Q: The target is the effector binding domain of a bacterial transcription activator from Bacillota.

Target sequence: MNYRIEQKDAFTIVGVKKRFSHIEGLGENIGRMWSETSAETFEQIAGLGDTEPYGLLGVYSGMYDDNTTDYYIATTTKKSCPETLCELEIPSLTWAIFEITGPMPTAMAEIWGRIFSEWFPTSGYKHAEAPEVEWYSKGDLSATDYKSEIWIPVIKE

Starting minibinder: SKKIRMKLKQLVHMNEYVMPGNEEVKEALEKLIYAILKVDNALEKLEELKEFLKEMMKKKDEGMSQEELAEIIIDYIKNFEKEVLKEI

A: All structures and binding outcomes here are computed predictions, not measurements.

Q: How would binding shift if the binder took on Y17->D?

A: It would likely weaken sharply, so the start remains the running best. Y17, on binder helix 1, rests against the target's E110 and hydrogen-bonds to its R114. The aspartate variant has no reliable pose; a negative charge so near E110 may be repelled.

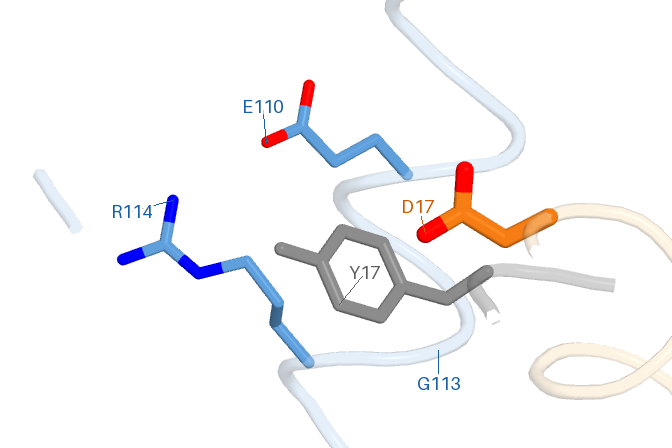
Y17->D with the old side chain in gray, the new one in orange, and target residues E110, G113 and R114 in blue. Here and below, any dashes link polar atoms that lie close in one sampled model; only those that persist from model to model count as bonds in the text.

Q: Would K9->E make a stronger or weaker binder?

A: Much weaker, by prediction. K9, on helix 1, touches the target's H22 and F116 and forms a salt bridge with its E132. Glutamate leaves the binder's placement uncertain, plausibly because an attractive pair becomes two like charges.

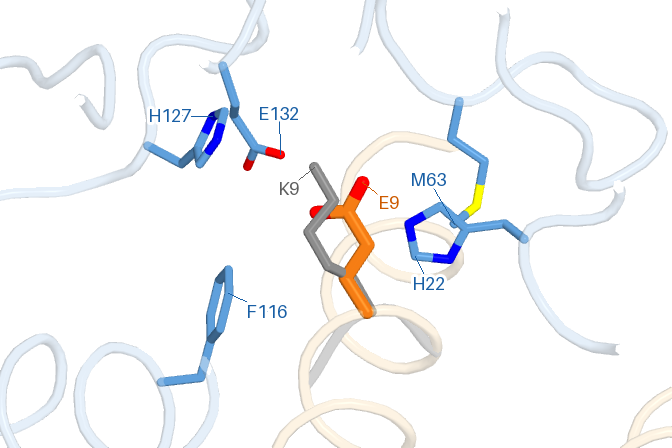
K9->E, laid onto the earlier design's pose, with target residues H22, F116 and E132.

Q: Is L8->Q affinity-enhancing, affinity-reducing or neutral?

A: It is predicted to be strongly affinity-reducing. L8, on helix 1, packs against the target's I23. No dependable complex emerges with glutamine, whose polar amide is probably a poor partner for that hydrophobic side chain.

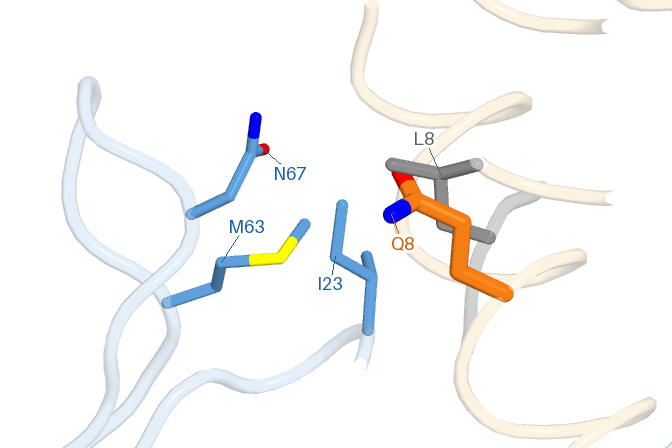
L8->Q with target residues I23, M63 and N67.

Q: What would M14->I do to binding?

A: It would probably strengthen it, and the mutation is carried forward. Either residue at this helix 1 position touches the target's S117, but contacts appear elsewhere: binder K26 forms a salt bridge with target E28, while binder K54 and M57 reach target S117 and G113, respectively. The shorter, branched isoleucine may let the neighbouring helices settle closer.

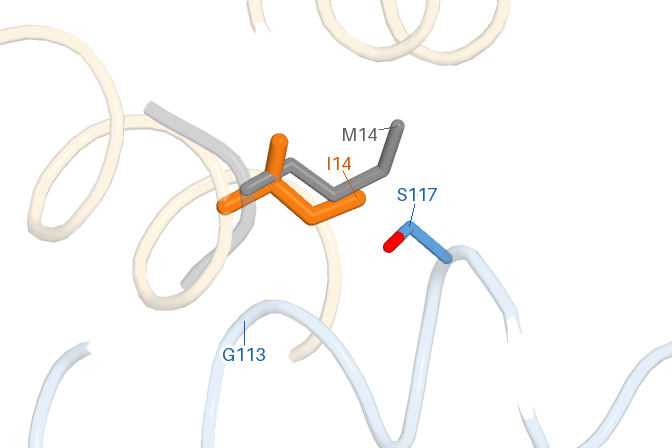
M14->I with target residues G113 and S117.

Q: With D61->Y, would you call the binder stronger or weaker?

A: Far weaker in the prediction. D61, on helix 3, makes a salt bridge with the target's R114, though it also lies near the target's negative E118. The tyrosine variant cannot be placed with confidence, suggesting that the bridge is worth more than relief from the repulsion, or that the ring does not fit.

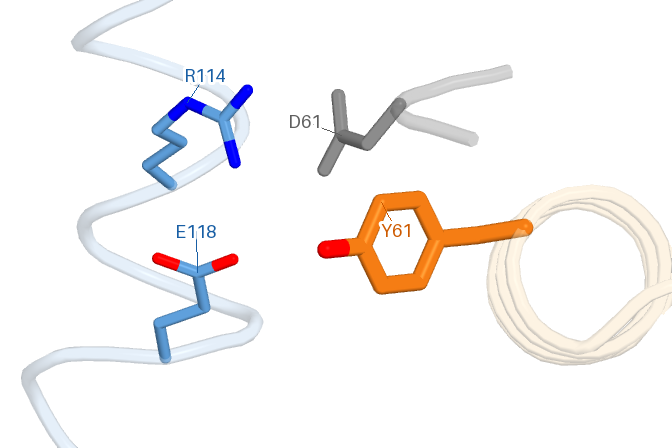
D61->Y, laid onto the earlier design's pose, with target residues R114 and E118.

Q: How would you classify R5->Q?

A: As affinity-enhancing, by prediction, so it joins the running best. R5, on helix 1, lies against the target's M63 and forms a salt bridge with its D65. Glutamine keeps the M63 contact and trades the bridge for a hydrogen bond to the backbone of target Y64. A shorter, neutral polar side chain seems to fit this loop better.

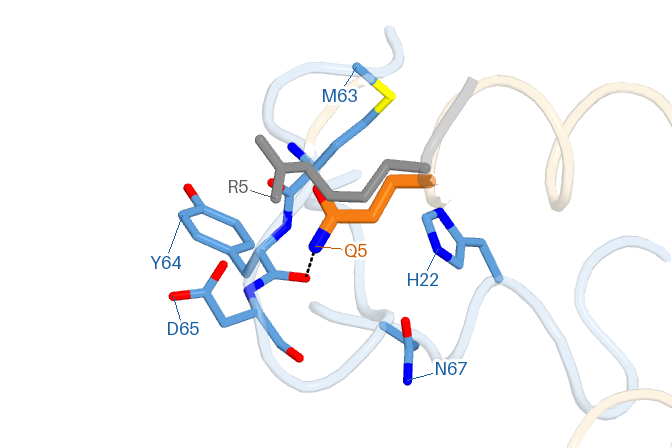
R5->Q with target residues M63, Y64 and D65.

Q: How would binding respond to H13->W?

A: It would likely weaken, so histidine stays. H13, on helix 1, sits against the target's W112 and F116. Tryptophan keeps both and adds target Y60, but binder M57 loses target S117. The larger ring may nudge the rest of the binder out of position.

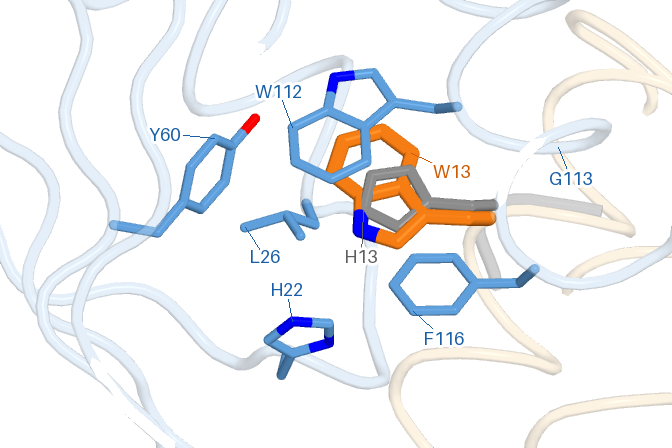
H13->W with target residues Y60, W112 and F116.

Q: Stronger or weaker with Q10->M?

A: The prediction is much weaker. At this helix 1 position both side chains touch the target's F116. Binder M6 now meets F116 too, while binder M57 parts from target S117. These small shifts do not explain so large a drop.

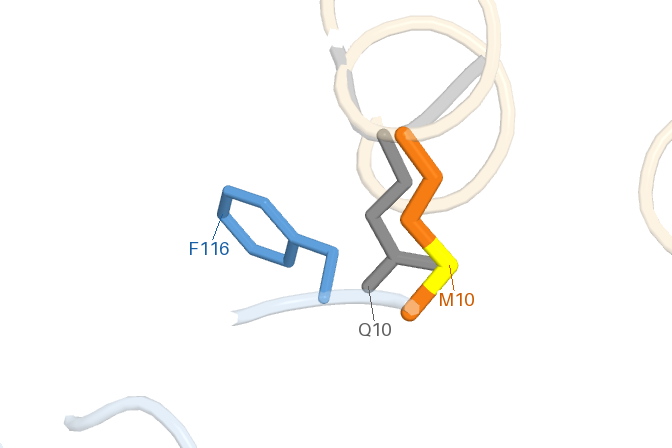
Q10->M with target residue F116.

Q: Does Q5->M enhance affinity, reduce it or leave it alone?

A: It is expected to reduce it greatly. Methionine keeps the target's M63 and reaches its H22 and N67, but gives up the hydrogen bond to the Y64 backbone. Extra packing apparently cannot replace a polar group among these loops.

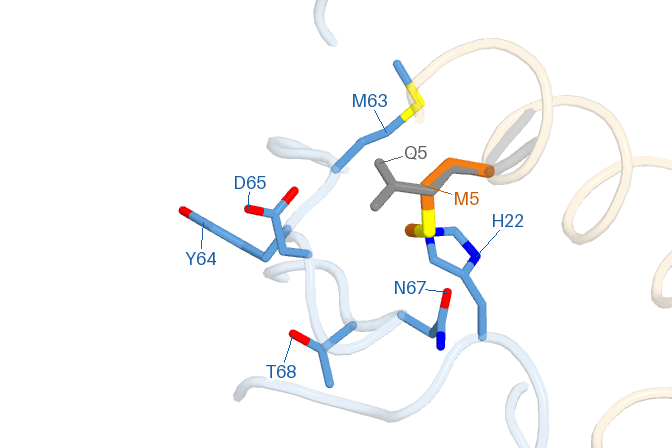
Q5->M with target residues H22, M63, Y64 and N67.

Q: How would binding change with K9->I?

A: It would likely fall steeply. In the running best, K9 contacts the target's M63 and F116 and pairs with its E132, whereas the isoleucine variant finds no convincing pose. Since both reversing and removing the charge fare badly, the salt bridge itself probably matters.

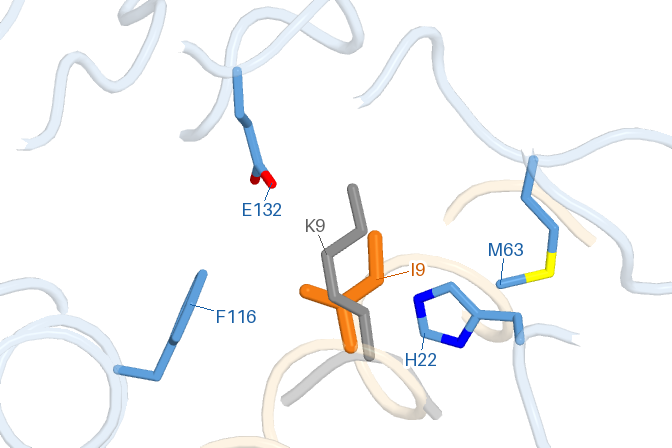
K9->I with target residues M63, F116 and E132.

Q: If Q5->I were made, would the binder be stronger or weaker?

A: Far weaker, as modelled. Isoleucine still touches the target's M63, and binder L8 gains target N67, but the hydrogen bond to the target backbone is gone. As with methionine, the likely cost is losing glutamine's amide.

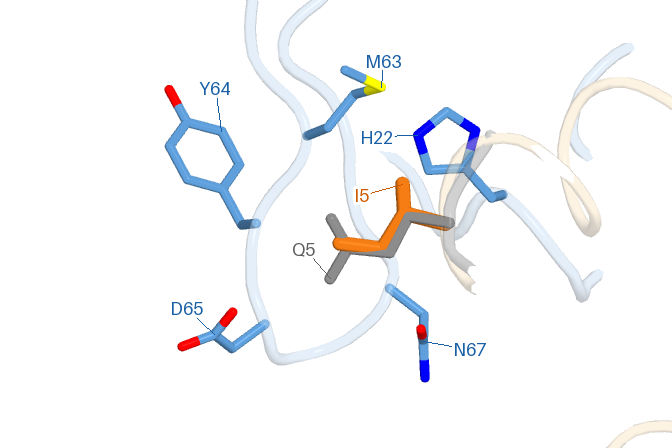
Q5->I with target residues M63, Y64 and N67.

Q: Which class does E16->Y fall into?

A: Strongly affinity-reducing, according to the prediction. E16, on helix 1, has no consistent contact with the target. Tyrosine reaches the target's G27 and A109, and binder V12 meets target L26. Meanwhile, binder Y17 gains target A109 but stops packing against target R114. The new ring may disturb its neighbour, though the contacts hardly account for the size of the loss.

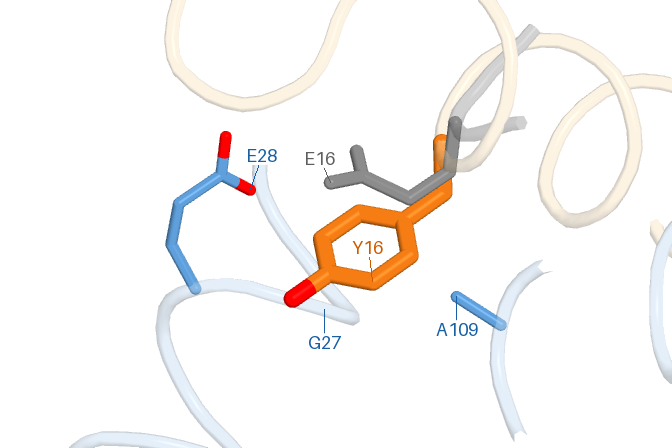
E16->Y with target residues G27, E28 and A109.

Q: How would binding shift if this step were Y17->A?

A: It would probably strengthen a great deal, and this variant becomes the running best. Alanine keeps the target's E110 but gives up tyrosine's packing and hydrogen bond with R114. Binder M57 moves from target G113 and S117 onto R114, and binder I14 gains target F116. Removing the ring may let the binder seat better on this target helix. Aspartate is also small but fares badly here, so being uncharged probably matters too.

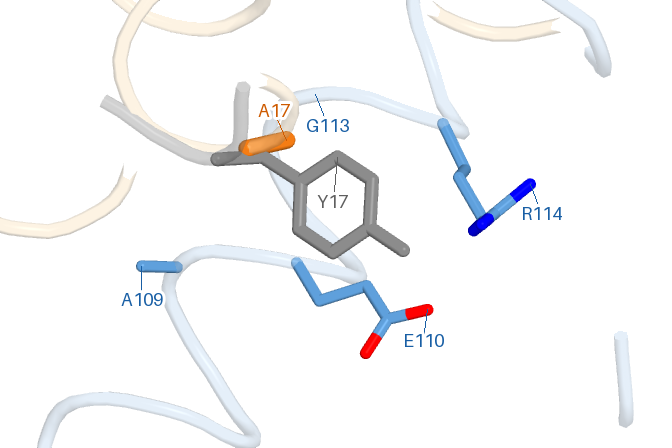
Y17->A with target residues E110, G113 and R114.

Q: Would you expect a stronger or weaker binder from L8->I?

A: Stronger, by prediction, and the mutation is kept. Isoleucine retains leucine's contact with the target's I23 and adds its H22. Binder Q5 gains target N67 while losing its bond to the Y64 backbone, binder M6 gains target M63, and binder K9 leaves H22. Unlike glutamine, isoleucine keeps position 8 hydrophobic, and its shape may suit this loop better.

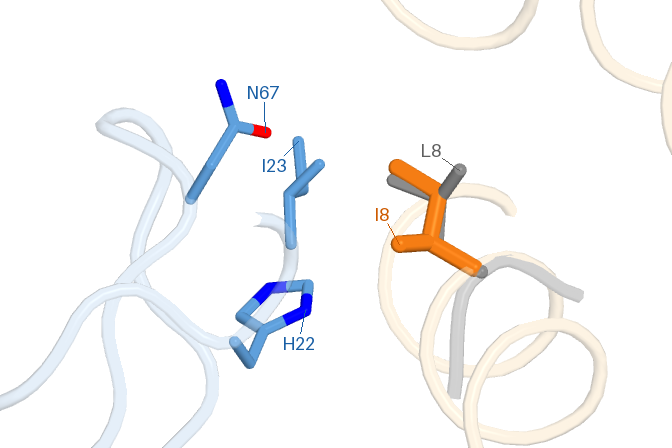
L8->I with target residues H22, I23 and N67.

Q: Is H13->M enhancing, reducing or neutral?

A: Predicted affinity is about the same, so the running best keeps histidine. Methionine preserves the contacts with the target's W112 and F116 and adds its Y60, while binder K9 loses its packing against target E132. The gain and loss may offset each other.

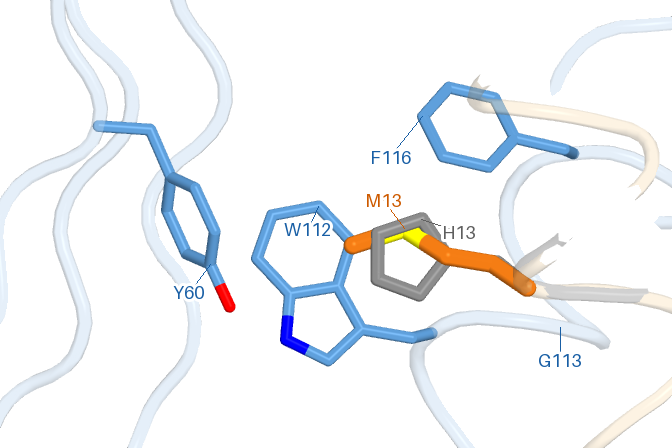
H13->M with target residues Y60, W112 and F116.

Q: Which design comes out best overall?

A: The one carrying R5->Q + L8->I + M14->I + Y17->A. It is predicted to bind far better than the start, with a confidently modelled interface.

Its sequence: SKKIQMKIKQLVHINEAVMPGNEEVKEALEKLIYAILKVDNALEKLEELKEFLKEMMKKKDEGMSQEELAEIIIDYIKNFEKEVLKEI

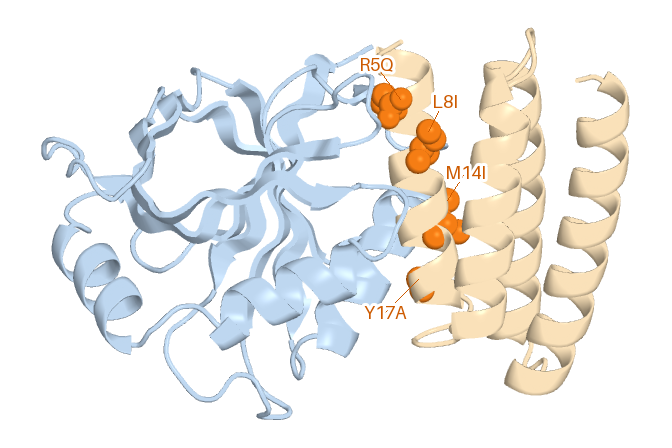
The whole final complex, with the target in pale blue, the binder in pale orange and the side chains that differ from the start as orange spheres.

Q: What does this target want from a binder?

A: The predictions favor an interface led by binder helix 1. Position 5 prefers a neutral polar side chain: in the final design, glutamine hydrogen-bonds to the target's H22 and N67. Position 8 wants a hydrophobic one, with isoleucine against target H22 and I23, and position 9 wants lysine's positive charge opposite target E132. Facing the target helix from E110 to S117, the favored binder residues are glutamine at 10, histidine or methionine at 13, isoleucine at 14 and a small, uncharged alanine at 17.

On helix 3, the predictions favor keeping D61 paired with the target's R114. Binder E30, I33 and Y34 on helix 2 cover target I23, and binder K2 and K26 form salt bridges with target E129 and E28, though no step tests these positions.

The predictions argue against breaking the salt bridges at binder positions 9 and 61, or placing an acid at 17, a polar residue at 8, hydrophobic residues at 5 or 10, or bulky rings at 13 or 16. Touching more of the target does not by itself improve predicted binding.